Student: The target is a restriction endonuclease from an unclassified Methanosarcina, possibly just one domain of it: MDGYKFEEFMKCVYEDLGYSVYHTPFSGDQGADLILTSKRKTKIAVQVKRYSGKVSNSAVQEVVAAKGFYKCTEGIVVTNSYFTDSAKQLAEANFIDLVDRNELEKLINTIHD

The starting antibody Fv, numbered sequentially along each chain, is: VH: EVQLVESGGGLVQPGGSLRLSCAASGFTIENRFMHWVRQSPGKGLEWVARINVYNDSTRYADSVKGRFTISADTSKNTAYLQMNSLRAEDTAIYYCSRGLLAVDGELRYWGQGTLVTVSS VL: DIQMTQSPILLSASVGDRVTITCRASQDIRNSLAWYQQRTNGSPRLLIYSATSLQSGVPSRFSGSRSGTDFTLTISSLQPEDIADYYCQQYYKLPWTFGAGTKVEIK

A model of the two together, with the target as the first chain:
Amino acid sequence: MDGYKFEEFMKCVYEDLGYSVYHTPFSGDQGADLILTSKRKTKIAVQVKRYSGKVSNSAVQEVVAAKGFYKCTEGIVVTNSYFTDSAKQLAEANFIDLVDRNELEKLINTIHD
Amino acid sequence: EVQLVESGGGLVQPGGSLRLSCAASGFTIENRFMHWVRQSPGKGLEWVARINVYNDSTRYADSVKGRFTISADTSKNTAYLQMNSLRAEDTAIYYCSRGLLAVDGELRYWGQGTLVTVSS
Amino acid sequence: DIQMTQSPILLSASVGDRVTITCRASQDIRNSLAWYQQRTNGSPRLLIYSATSLQSGVPSRFSGSRSGTDFTLTISSLQPEDIADYYCQQYYKLPWTFGAGTKVEIK
């Protein structure tokens, strides 16, 4: 599954959870692939990473910037892989949720149950 | 910084009622699963209730169903546990906890706890 | 309900020892298992989520592993600050359930 198809898959996942989802355009990426809007109109910036290796703190830096650009209150990085320790430390400092492969599996299985 | 502060515990007689509060800061609860977990010397750690604040979906442990009600007030960024018809076996430290956005049951952050003692 | 059987109840070891704590689930829970540390008079602290993933700020001497329904928390070199109670918890299926705990002490 390539990166864009993984983003579309994640869009469907969050739509099934009840969010309105905007898939950001490829060009001019401002650090988020998806913008979730809750039923209470709060916004969540999501960076989606399809990776064979561990996701570094650069992904966290990108979503922090996206929160500012898109006026979001929360940020998430989602991957089919795992995060480096530096990514985890930066996410904790900036209140970014990290969803690794195992947590993603839990999320997907909850929707289909 | 994520913080959860429980309050409202105390001494209460059997059959009495108490309302616990969990005040959150450093995040908004409106998109979170919020949990109450209790700890007693006899039973250890026991999950009590959770609310998906996003859609107000609630779930309870069998031991508290019909007696306890979990709720949330997003305007105050606070979750609550209304405890009615209290019994001696409800004596415990009550913690609130939250996990990742949209991931139920993972308890990443815990408050300091509030003690509830049910005694004649 | 999914029962979590944790062993040992009490573990005495020396500083520098490799320590293992085990948890067995009564049915498949995939990787939806967490490990918590609780020091005296403290709240539970997440160490490991998703069976093997280390929470931010947790020292690298802690690790988690899975073999089927058997889960292990390992401390590669026990330190004095690791004196605590340790709990496993499944979050695969409601109700969420905990192991009975393991008290770790220095002998």

Tutor: Every structure here is predicted, and each binding outcome is computed from those structures rather than measured.

Student: What does the first step, VH N55S in CDR-H2, do?

Tutor: Predicted binding is unchanged. Asparagine only grazes the target's K39, and serine does the same, so little seems to depend on this side chain. The starting sequence remains the working design.

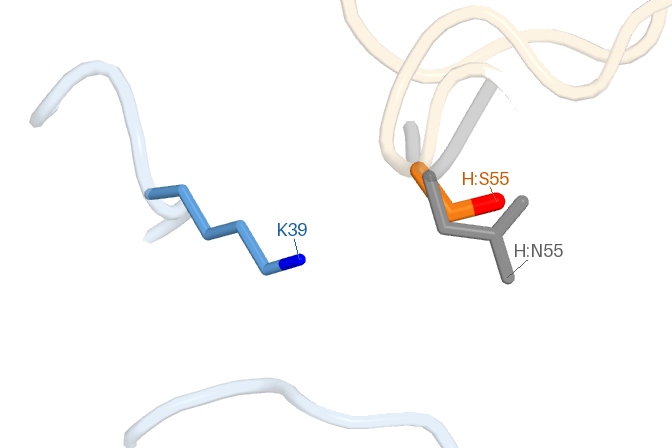
VH N55S beside K39, with the old side chain in gray, the new one in orange and target residues in blue. In every panel, a dashed line is a polar contact in that particular model; the text follows the consensus of the predictions, so the two can differ.

Student: What about VL N31Y, in CDR-L1?

Tutor: That improves predicted binding. The asparagine hydrogen-bonds to the target's N102 and rests against it. Tyrosine gives up the bond but keeps the contact, and its broad ring may cover this helix surface better. VL Y31 enters the working design.

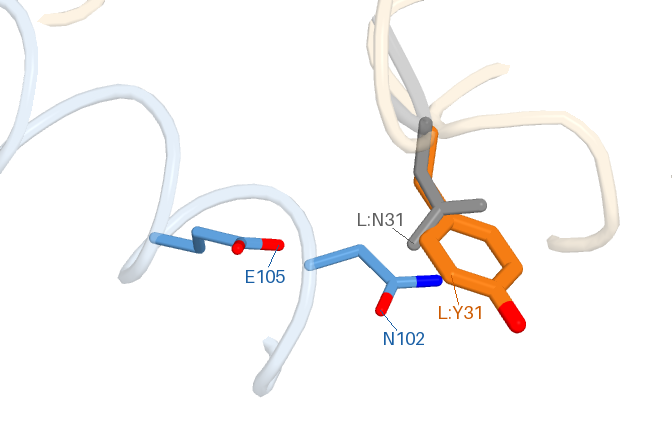
VL N31Y with target residues N102 and E105.

Student: And VL S50R, in CDR-L2?

Tutor: Predicted binding is sharply reduced. The serine sits against the target's N102, bonding to it through the backbone, and also hydrogen-bonds to the target's E103. With arginine, the complex cannot be placed reliably. A positive charge might seem to suit E103, but there is probably no room for so long a side chain. Serine stays.

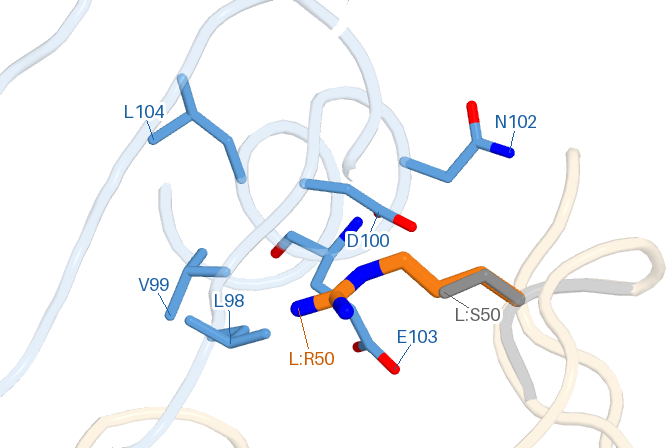
VL S50R laid onto the earlier design's pose, near target residues D100, N102 and E103.

Student: How does VH D104I fare in CDR-H3?

Tutor: It greatly reduces predicted binding and is dropped. The aspartate only brushes the target's K106, yet the isoleucine variant has no dependable pose. So faint a contact doesn't explain the loss; perhaps aspartate supports the loop's shape or offers a useful charge near the lysine.

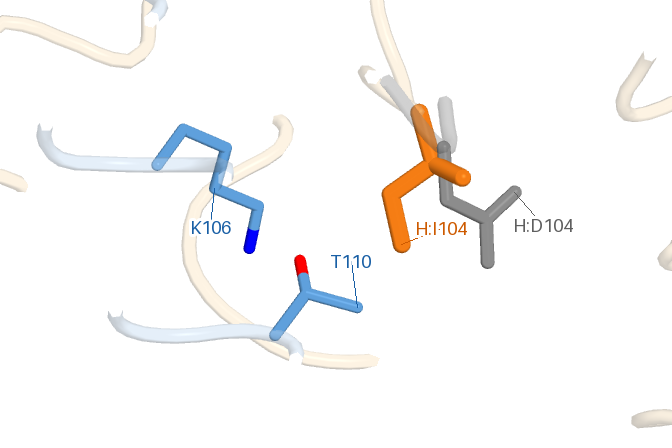
VH D104I with target residues K106 and T110.

Student: What happens with proline there, VH D104P?

Tutor: Predicted binding is reduced, though less severely. Proline lies against the target's K106 and T110, VH V103 reaches the target's L107, and VL Y92 gains a backbone hydrogen bond to the target's K106. Added contact evidently need not help. Both replacements remove the charge and alter backbone preferences, and either could matter. We keep aspartate.

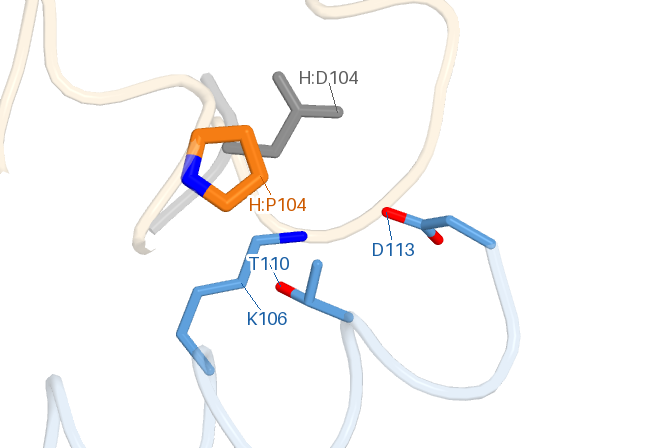
VH D104P with target residues K106, T110 and D113.

Student: Back in CDR-L1, what does VL Y31D give?

Tutor: A large reduction in predicted binding. The ring's contact with the target's N102 goes, and no trustworthy pose emerges. Aspartate offers much less surface and would bring a negative charge near the target's E105, which may add repulsion. Tyrosine is retained.

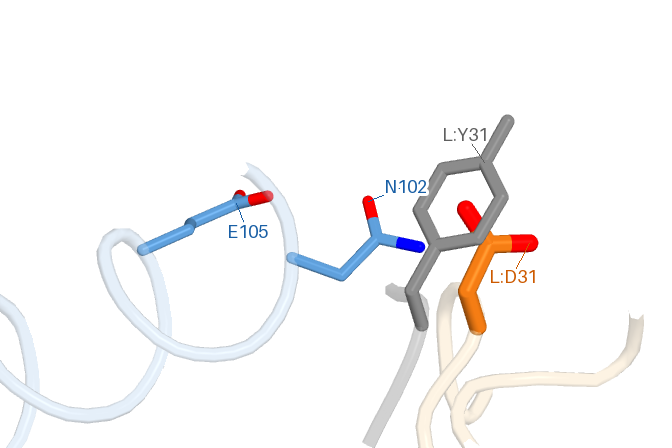
VL Y31D with target residues N102 and E105.

Student: How about VH A102K, in CDR-H3?

Tutor: Predicted binding is essentially the same. Alanine hardly reaches the target's L17 and L107, whereas lysine stretches across its L17 and Y19. VH E30 gains a hydrogen bond to the target's S38, and VH N31 switches its bond from the target's T42 to Y19. There is room here, but putting a charge against a greasy patch may offset the extra contact. The substitution isn't kept.

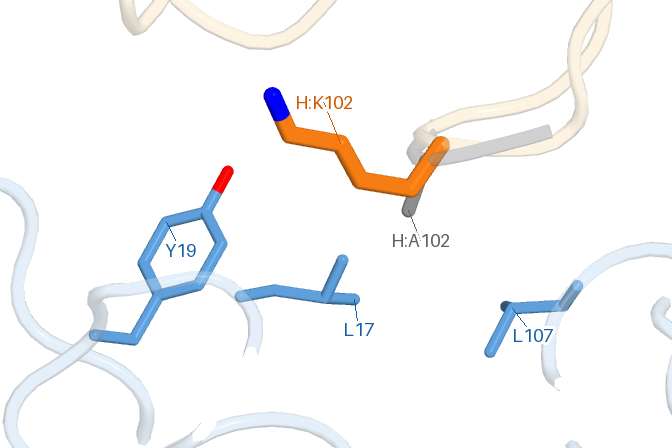
VH A102K with target residues L17, Y19 and L107.

Student: What does VL T52D do in CDR-L2?

Tutor: It reduces predicted binding, so threonine stays. Both residues just skim the target's N102, and the contacts don't account for the difference. One possibility is that another negative charge is unwelcome near the target's acidic D100 and E103.

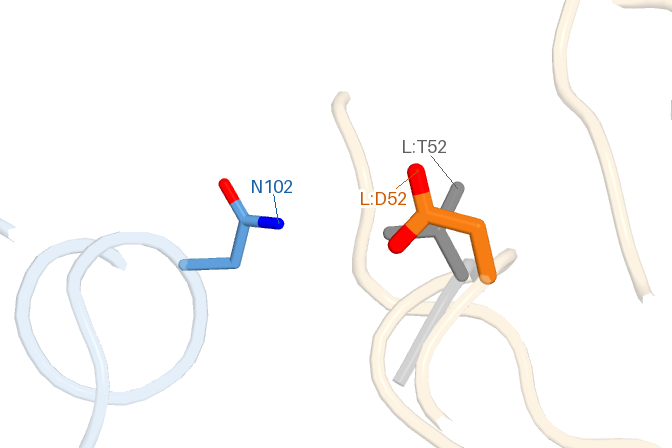
VL T52D with target residue N102.

Student: And leucine in CDR-L1, VL Y31L?

Tutor: Predicted binding is reduced relative to tyrosine, and leucine is set aside. It still leans on the target's N102, so hydrophobic contact alone seems insufficient. Tyrosine outdoes asparagine, aspartate and leucine, suggesting that its large, flat side chain suits this surface.

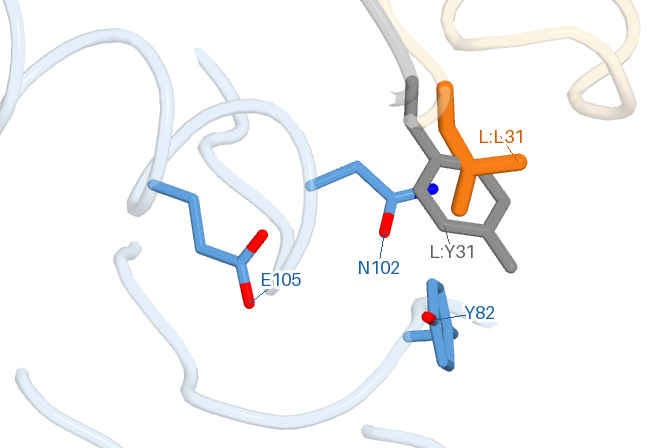
VL Y31L with target residues Y82, N102 and E105.

Student: What about reversing a charge in CDR-H3 with VH E106R?

Tutor: That leaves predicted binding unchanged. The glutamate sits close to a like charge, the target's E103. Arginine forms a salt bridge with it and hydrogen-bonds to the backbone of the target's L98. VH V103 also meets the target's E103, and VH R108 pairs with its E92. The cost of stripping water from these charges may cancel the gains. The working design keeps glutamate.

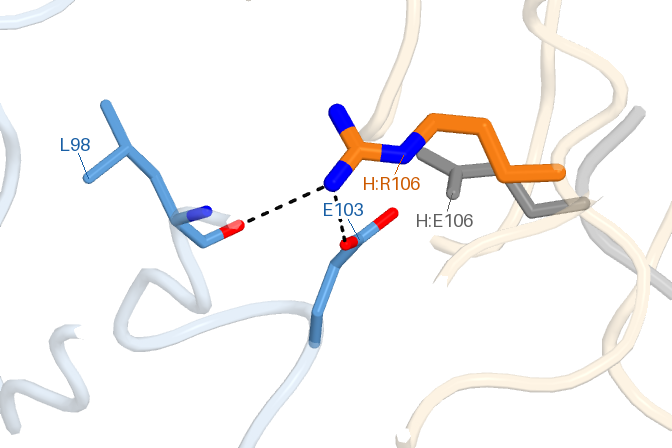
VH E106R with target residues L98 and E103.

Student: How does VL Q55H, in CDR-L2, compare?

Tutor: There is no real change in predicted binding. Glutamine and histidine both make only glancing contact with the target's E92, as fits a peripheral position. Glutamine remains.

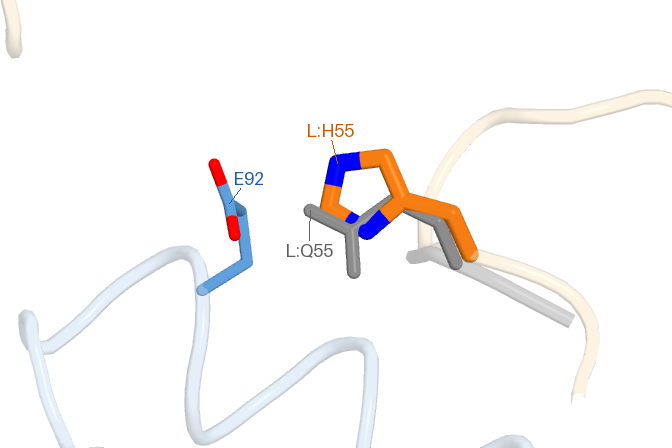
VL Q55H with target residue E92.

Student: And VL S50N?

Tutor: Predicted binding is strongly reduced. Asparagine touches the target's N102 and E103 and hydrogen-bonds to its D100, but serine's bonds to N102 and E103 disappear. Neighbors lose hydrogen bonds too: VL S53 to the target's D100, the VL L54 backbone to its K88, and VL Y91 to its E103. Taken with arginine, this suggests a tight spot where extra bulk displaces the surrounding loops. We stay with serine.

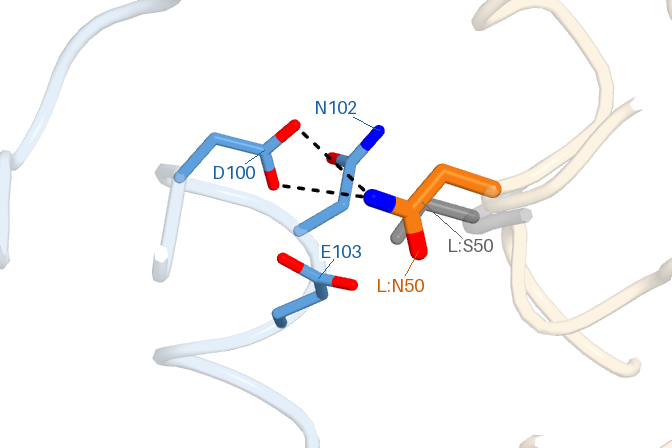
VL S50N with target residues D100, N102 and E103.

Student: What if CDR-H3 loses a hydroxyl, with VH Y109F?

Tutor: Predicted binding holds level. Tyrosine hydrogen-bonds to the target's E92, while phenylalanine has no lasting contact with the target. That bond appears to be worth little, perhaps because water serves the glutamate equally well. The substitution isn't carried forward.

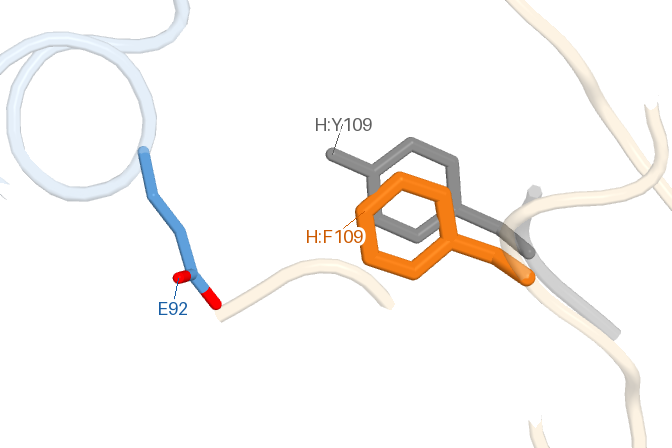
VH Y109F with target residue E92.

Student: What comes of VH L101I, in the same loop?

Tutor: Predicted binding is greatly improved. Leucine lies on the target's strand residues I44 and I76, with a backbone hydrogen bond to its D97. Isoleucine keeps that bond and the I76 contact but meets E74 instead of I44. VH N31 also trades its hydrogen bond to the target's T42 for one to Y19. Branching nearer the backbone may fit the strands better or steady the loop, though these small shifts don't fully explain so large a gain. The working design now carries VH I101.

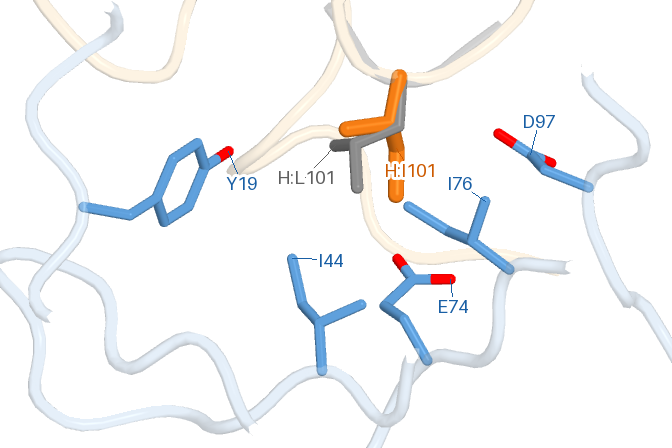
VH L101I with target residues Y19, I44, E74, I76 and D97.

Student: How about VH R32Y, in CDR-H1?

Tutor: Here predicted binding is reduced. Arginine forms salt bridges with the target's E74 and D97. Tyrosine touches E74 and hydrogen-bonds to it, but leaves D97 behind, and a neutral ring probably complements this acidic pair less well. Arginine is kept.

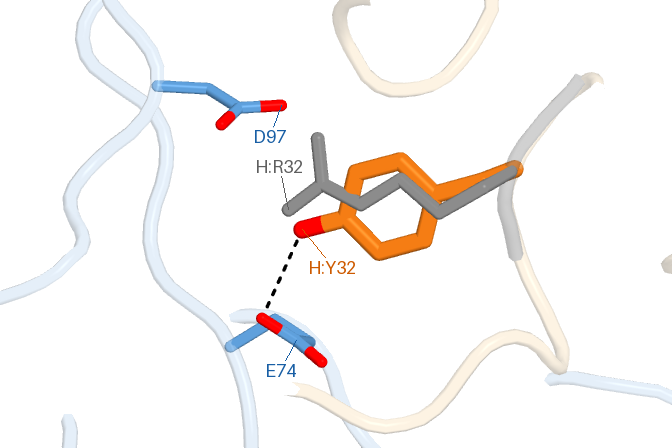
VH R32Y with target residues E74 and D97.

Student: What does VH A102H do?

Tutor: It improves predicted binding and joins the working design. Alanine at this point contacts only the target's L107; histidine spans L17, Y19 and L107 and hydrogen-bonds to Y19. Elsewhere, VH T28 meets the target's E74, VH E30 bonds to its S38 and VH Y54 to its K39 backbone, while VL S53 loses its bond to the target's D100. A compact, largely neutral ring may suit this patch better than lysine, although lysine was tried before VH I101 was present.

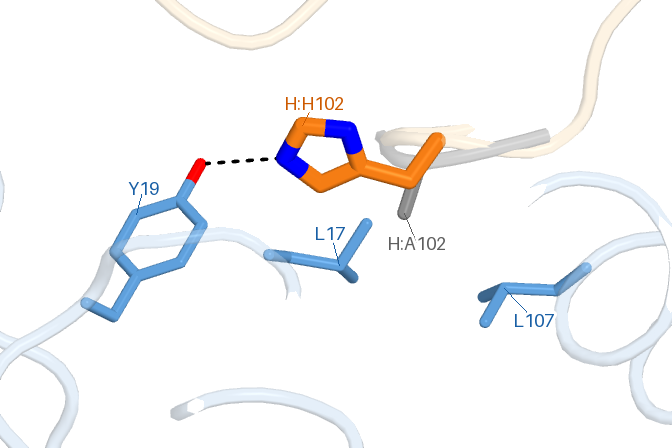
VH A102H with target residues L17, Y19 and L107.

Student: And VH R32V?

Tutor: Predicted binding is reduced, so arginine stays. Valine makes no steady contact, forfeiting the salt bridges to the target's E74 and D97. Others partly step in: VH R98 pairs with D97, the VH T28 backbone bonds to E74, and VH H102 touches the target's Y14. But VH Y54 loses its bond to the target's K39 backbone, and VH V103 leaves the target's L107. As with tyrosine, the missing positive charge is a likely cause.

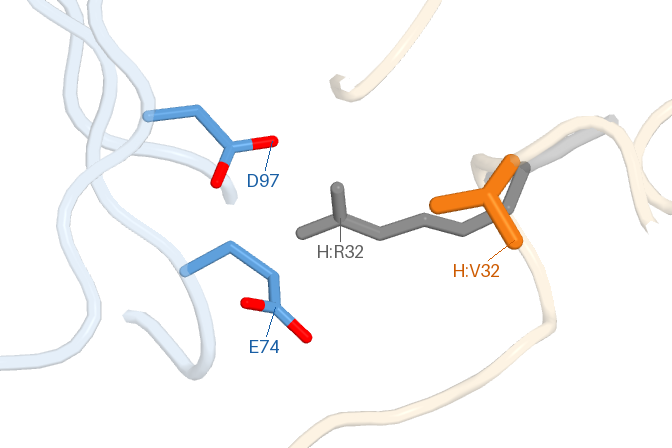
VH R32V with target residues E74 and D97.

Student: Which design is best overall?

Tutor: The one combining VL N31Y, VH L101I and VH A102H. Its predicted binding is greatly improved over the start, and its interface is modelled with confidence.

Its sequence is: VH: EVQLVESGGGLVQPGGSLRLSCAASGFTIENRFMHWVRQSPGKGLEWVARINVYNDSTRYADSVKGRFTISADTSKNTAYLQMNSLRAEDTAIYYCSRGLIHVDGELRYWGQGTLVTVSS VL: DIQMTQSPILLSASVGDRVTITCRASQDIRYSLAWYQQRTNGSPRLLIYSATSLQSGVPSRFSGSRSGTDFTLTISSLQPEDIADYYCQQYYKLPWTFGAGTKVEIK

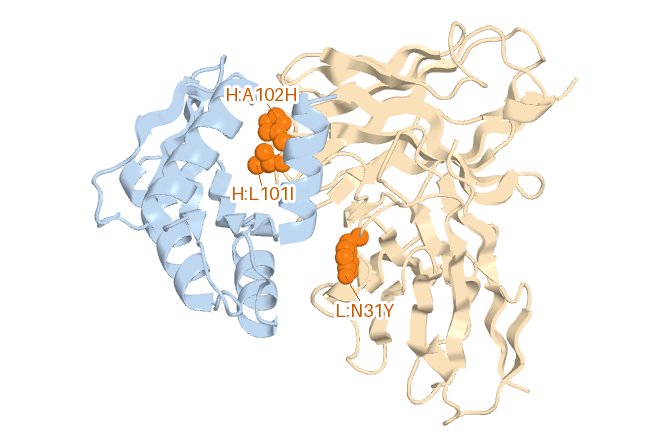
The whole final complex, with the target in pale blue, the binder in pale orange and side chains that differ from the start as orange spheres.

Student: So what does this target want from a binder?

Tutor: Along the target's strands, the predictions favor isoleucine at VH 101 against E74 and I76, with its backbone bonded to D97, and arginine at VH 32 to pair with E74 and D97. The target's L17, Y19 and L107 patch favors a ring that can hydrogen-bond, like VH H102. Around the target's N102, they favor a broad aromatic at VL 31 and a small serine at VL 50. VH Y54, against the target's G18, Y19, S38 and K39, and VL Y91, against its K106, also form part of the modelled interface, but neither is tested by substitution.

The predictions argue against bulk at VL 50, aspartate at VL 31 or VL 52, neutral replacements for VH R32, and isoleucine or proline in place of VH D104. The substitutions tried at VH 55, VH 106, VH 109 and VL 55 make little difference. Here, a side chain's fit appears to be a better guide to predicted binding than simply adding hydrogen bonds or salt bridges.